Side-chain changes in a minibinder against a Frankiaceae carrier domain-containing protein

The starting design was an 89-residue helical minibinder that sat with its second and third helices against a carrier domain-containing protein from Frankiaceae (the target sequence may be just one domain of that protein).

Target: MSQQVEDIEIFIIDIVSQRLEVPVEEIPSDAAIGSFGIDSFGAVEIAVALKNTYDVLFVAGEIGVDFTIADIAELAVEKLAQPVDVGA

Starting binder: SPFTAEEEELIANGPKVYLPDKLMDELVENLANSMMNAIKKGGEAFVEMAAFVDKILREVAIRFGLEQMEEFRRKYEERVREKLKEMLQ

All structures here were modelled, and every effect on binding was a computational judgement of the predicted interface, never a measurement.

The binder covered a target helix bearing S40, F41, V44, V48 and N52, along with the loop residues D39 and F58 to G61. From the binder's second helix, L27 lay against the target helix, while E26, N30 and S34 made hydrogen bonds. Its third helix contributed F52, I56, E59, V60, R63 and F64. Each variant carried a single binder mutation and was compared with the incumbent, meaning the best design up to that point.

1. The L19W variant's predicted affinity sank far below the incumbent's. Binder L19, in a loop, had only grazed target F41, whereas tryptophan packed against it. The added contact did not explain the loss, though the bulky indole may have been hard to accommodate beside the other binder residues around F41.

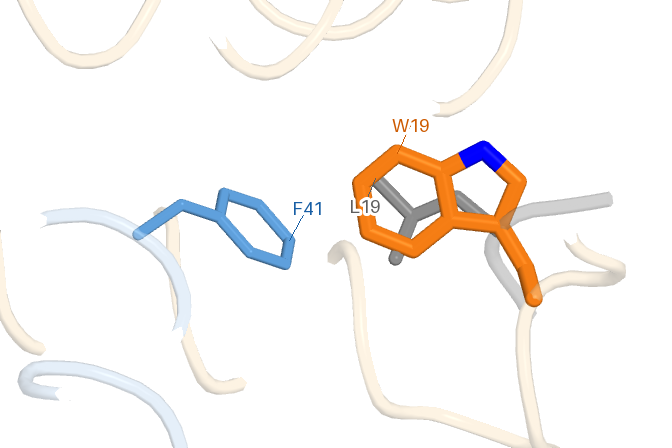
L19W beside target F41, with the old side chain in gray, the new one in orange and target residues in blue, as in all the close-ups. Dashes in these pictures mark polar contacts in a single prediction; a bond that most other predictions lack is treated as absent in the text.

2. Following F52V, the modelled complex showed impaired binding. From the third helix, binder F52 had spanned target S40, V44, A60 and G61, bridging the target's helix and loop. Valine reached only A60 and G61. Binder N30, L31 and S34 picked up contacts with target V48, V44 and V59 respectively, but these apparently could not make up for the missing ring.

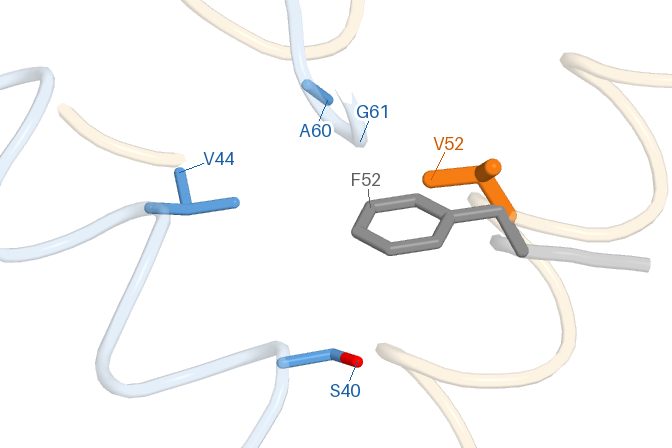
F52V with target S40, V44, A60 and G61.

3. Predicted binding strength for the R63H variant was much lower than for the incumbent. Binder R63, on the third helix, had formed a salt bridge with target D39 and lain against F41, despite the nearby positive charge of target R19. With histidine, no reliable binding pose emerged. Being shorter and mostly neutral, it was probably a poor partner for the aspartate.

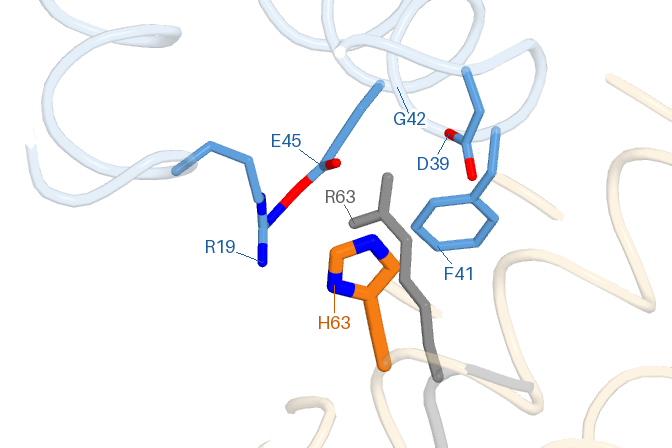
R63H laid onto the earlier design's pose, with target R19, D39, F41, G42 and E45.

4. The E59K variant's computed affinity fell well below the incumbent's, and its placement on the target became uncertain. Binder E59, also on the third helix, had packed against target D39, S40 and F41 and hydrogen-bonded to the backbone of the latter two. Its charge lay close to that of D39, so lysine looked attractive on paper. However, the first turn of a helix exposes backbone NH groups, and a lysine side chain cannot accept hydrogen bonds from them, which may have mattered more.

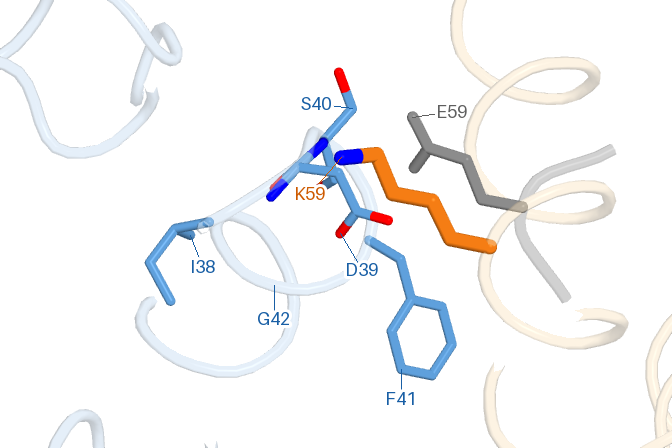
E59K laid onto the earlier design's pose, with target I38, D39, S40, F41 and G42.

5. Following R63G, predicted binding was severely impaired, and the complex had no dependable arrangement. Glycine left nothing to pair with target D39 or cover F41, and it also tends to destabilize helices. Together with the histidine result, this suggested that the position needed arginine's reach and charge.

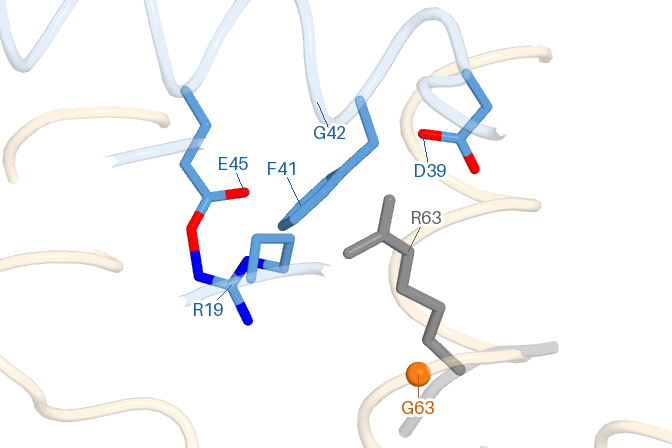
R63G laid onto the earlier design's pose, with target R19, D39, F41, G42 and E45.

6. Modelled binding for the L27Q variant was far weaker than for the incumbent. Binder L27, on the second helix, had rested on a hydrophobic patch made of target F41, V44 and V48. The glutamine variant could not be placed with confidence. Burying an amide against side chains that offer no hydrogen bonds was the likely cost.

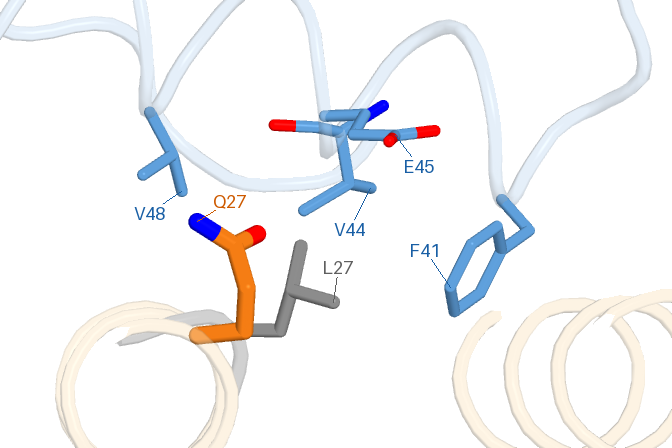
L27Q laid onto the earlier design's pose, with target F41, V44, E45 and V48.

7. The N37L variant's predicted affinity rose above the incumbent's. Position 37, on the second helix, made only glancing contact with target V59 as either residue, but binder M49 now packed against target A60. Leucine favors helices more than asparagine does, so the benefit may have been indirect, through a steadier binder surface facing the target loop. N37L was carried forward in the new incumbent.

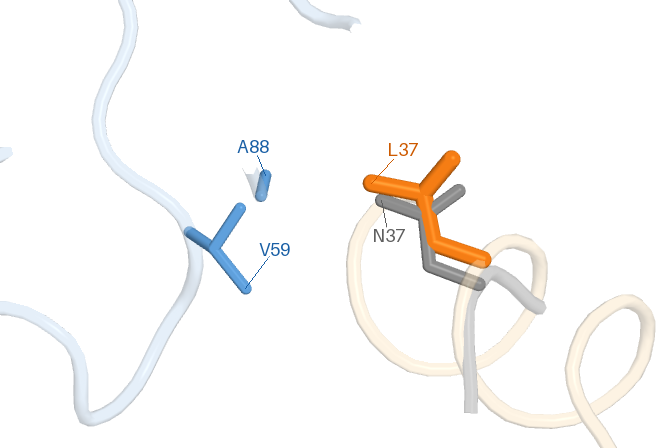
N37L with target V59 and A88.

8. Following L31K, the complex showed sharply impaired binding in the prediction, with no trustworthy pose. Binder L31, on the second helix, had only brushed target A60, so lost contact was an unlikely explanation. The leucine may instead have supported the binder's own packing just behind the interface, where a charge would be hard to bury.

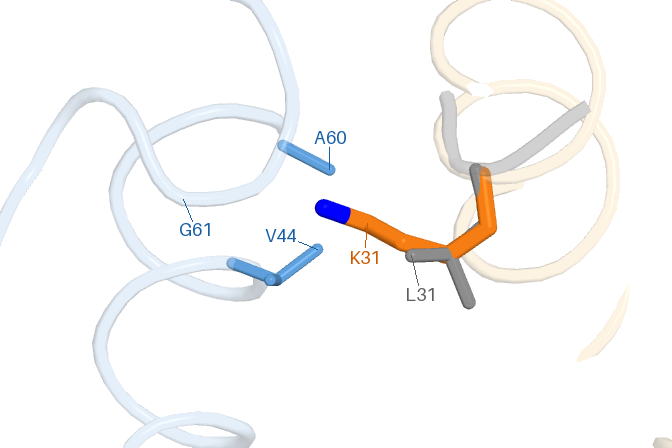
L31K laid onto the earlier design's pose, with target V44, A60 and G61.

9. Computed binding strength for the N30Q variant was lower than for the incumbent. Binder N30, on the second helix, had hydrogen-bonded to the backbone of target F58. Glutamine kept that bond and added packing against target V44 and V48, but binder L27 lost its contact with V48. The longer polar side chain may have intruded on a surface better covered by a hydrophobic one.

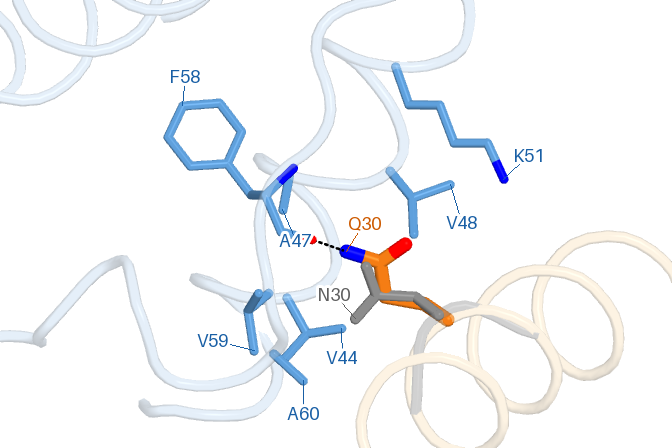
N30Q with target V44, A47, V48, K51, F58, V59 and A60.

10. The K41E variant's predicted affinity stayed about level with the incumbent's. Neither residue at this second-helix position made lasting contact with the target, which probably explained why reversing the charge mattered so little. Contacts from binder L27 to target V48 and from binder K55 to target S40 dropped out without evident cost. The incumbent kept K41.

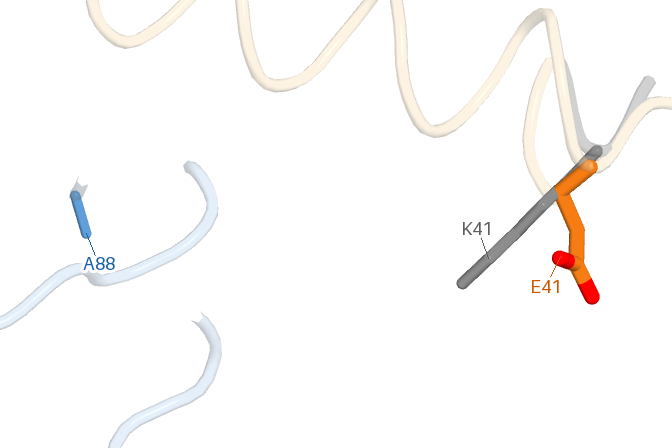
K41E with target A88.

11. Following F72Y, modelled binding was heavily impaired. Binder F72, on the fourth helix, had just skimmed target F41, and tyrosine did the same, so the contacts gave no explanation. One possibility was that the added hydroxyl landed in a tight, nonpolar part of the binder.

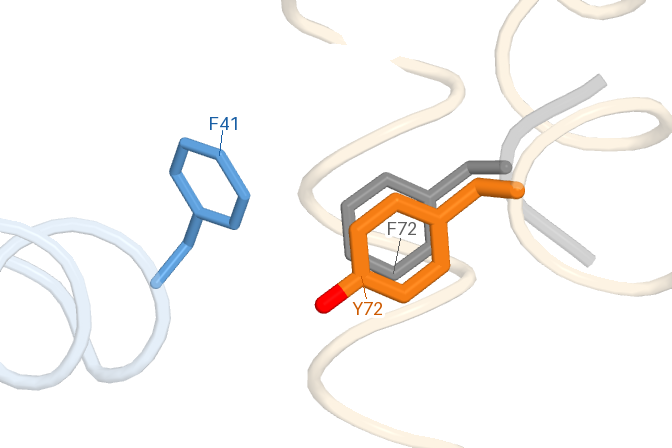
F72Y beside target F41.

12. Predicted binding strength for the E26T variant was far lower than for the incumbent. From the second helix, binder E26 had lain across target V48 and hydrogen-bonded to target N52. Threonine lost the bond and hardly reached V48, although binder N30 gained contact with that valine. The short, branched side chain probably could not do glutamate's double job of covering a nonpolar residue and reaching a polar one.

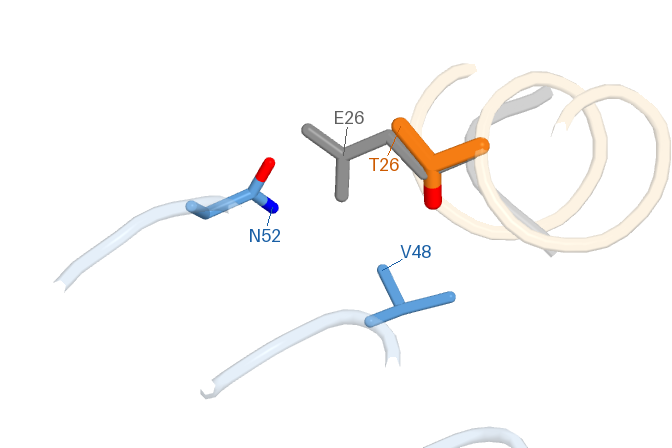
E26T with target V48 and N52.

13. The L31A variant's computed affinity dropped far below the incumbent's. Alanine, like leucine, made only marginal contact with target A60. Since a small neutral residue and a long charged one had both fared badly, the likeliest reading was that the binder needed hydrophobic bulk here to support its binding face.

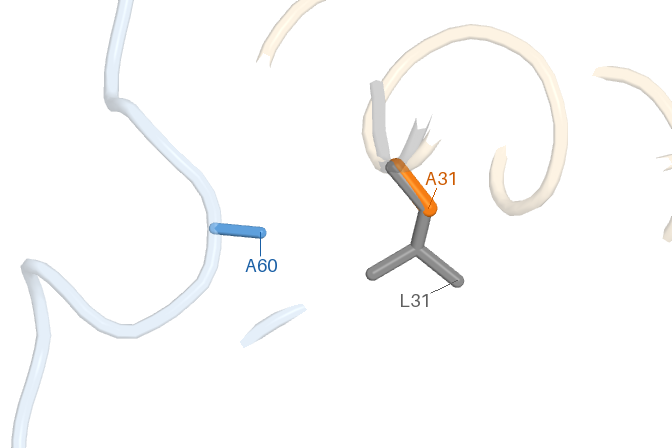
L31A beside target A60.

14. Following L27M, the complex showed improved binding in the prediction. In the incumbent, binder L27 had contacted target F41, V44, E45 and V48, while methionine packed against only F41 and V44. Extra coverage was therefore not the reason. Methionine is flexible and, unlike the glutamine tried earlier, nonpolar, so it may have settled against the patch with less strain. L27M joined N37L in the new incumbent.

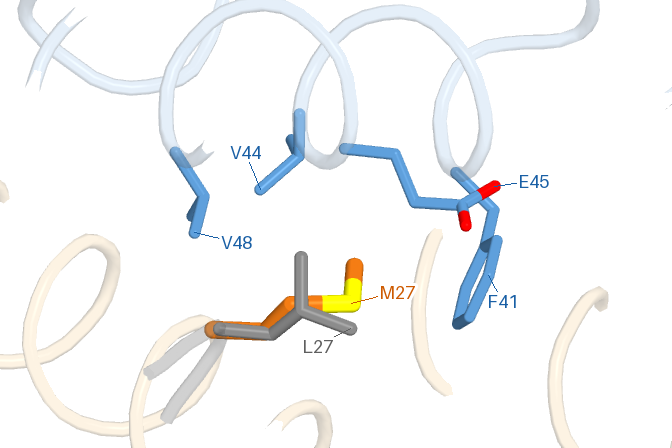
L27M with target F41, V44, E45 and V48.

15. Modelled binding strength for the I56V variant was roughly level with the incumbent's. At this third-helix position, valine packed against target S40 and F41 just as isoleucine had. Both are branched and hydrophobic, and the extra methyl group seemed dispensable. The incumbent retained I56.

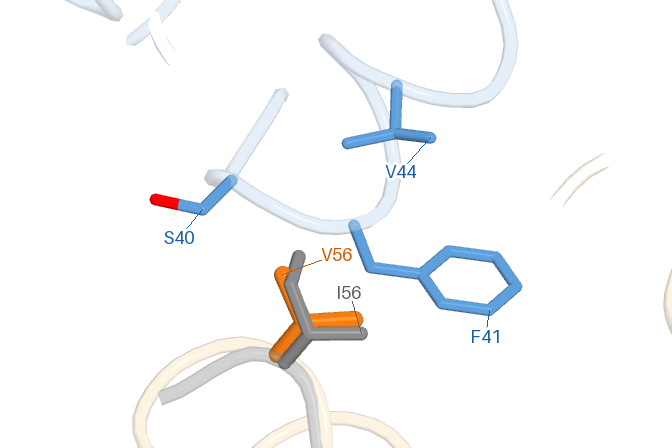
I56V with target S40, F41 and V44.

16. The E26K variant's predicted affinity sank far beneath the incumbent's, and no convincing pose was found. Lysine was long enough to cover target V48, but it reversed the charge and could not accept a hydrogen bond from target N52. With the threonine result, this pointed to a need for both reach and an acceptor at the tip.

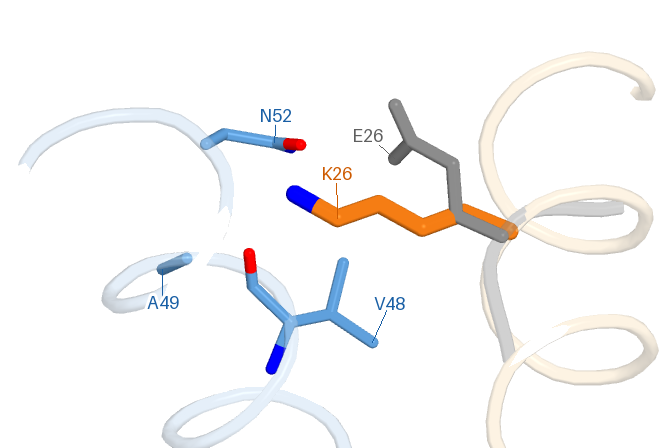
E26K laid onto the earlier design's pose, with target V48, A49 and N52.

17. Following E59Q, computed binding was essentially unchanged. Glutamine still packed against target D39 and F41 and hydrogen-bonded to the F41 backbone. It gave up the packing and hydrogen bond with target S40 but also removed the like-charge pairing with D39, and these effects may have cancelled. Set beside the lysine result, this suggested that an acceptor mattered more than a negative charge. E59 stayed in the incumbent.

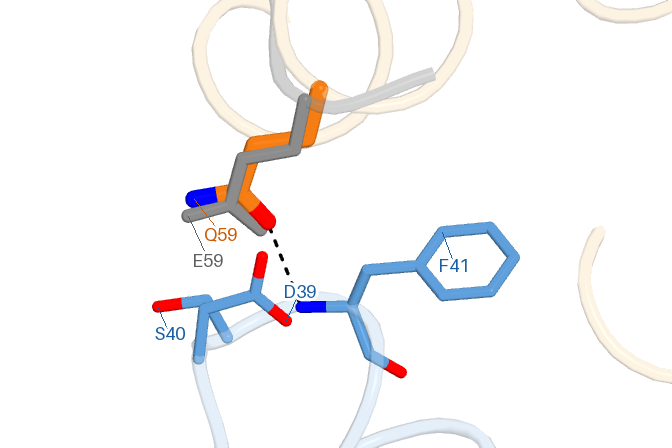
E59Q with target D39, S40 and F41.

18. Predicted binding for the L23Y variant was much weaker than for the incumbent. Binder L23, on the second helix, had packed against target E45, whereas tyrosine lost that contact and only grazed target R19. Binder N30 gained contact with target V44, but binder E59 no longer packed against target F41. The large ring probably did not fit leucine's space and shifted the interface.

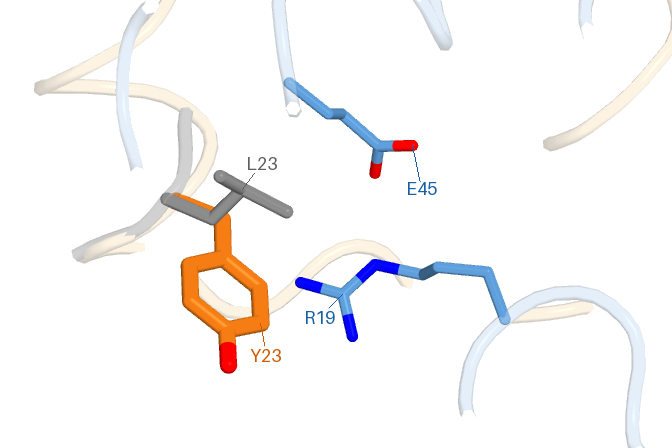
L23Y with target R19 and E45.

The best design overall carried N37L and L27M. Its modelled interface was confident, and its predicted binding was far better than the starting design's.

Final binder: SPFTAEEEELIANGPKVYLPDKLMDEMVENLANSMMLAIKKGGEAFVEMAAFVDKILREVAIRFGLEQMEEFRRKYEERVREKLKEMLQ

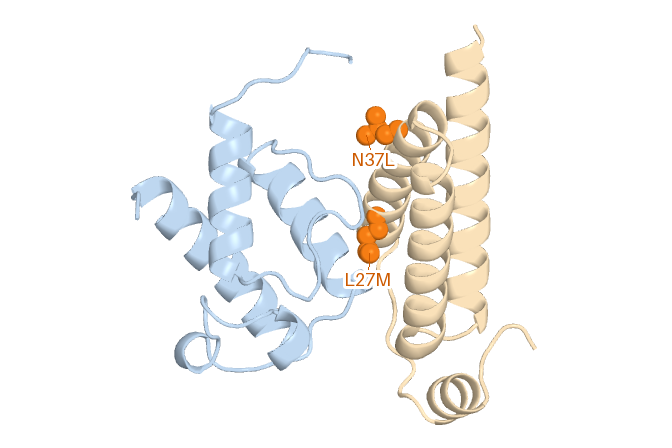
The whole final complex, with the target in pale blue, the binder in pale orange and the side chains that differ from the start as orange spheres.

For this target, the predictions favored hydrophobic cover over target F41 and V44, supplied by binder M27, F52, I56, V60 and F64. Methionine did best of the residues tried at 27, phenylalanine beat valine at 52, and either isoleucine or valine served at 56. Binder V60 and F64 were never varied, so their roles rested on contacts alone.

Around that patch, the predictions favored polar side chains of the right length and chemistry: binder R63 to pair with target D39, glutamate or glutamine at binder 59 for the backbone at the start of the target helix, binder E26 for target N52, and binder N30 for the backbone of target F58. The untested binder S34 added a hydrogen bond to the backbone of target A60. Leucine was preferred at binder 23, 31 and 37, the last two despite little direct contact.

The changes to avoid, by the same predictions, were larger aromatics at binder 19 and 23, a hydroxyl on binder F72, glutamine at 27 or 30, lysine at 26, 31 or 59, and smaller side chains at 26, 31, 52 or 63. Added contacts alone were a poor guide, since several variants gained some and were still predicted to bind less well.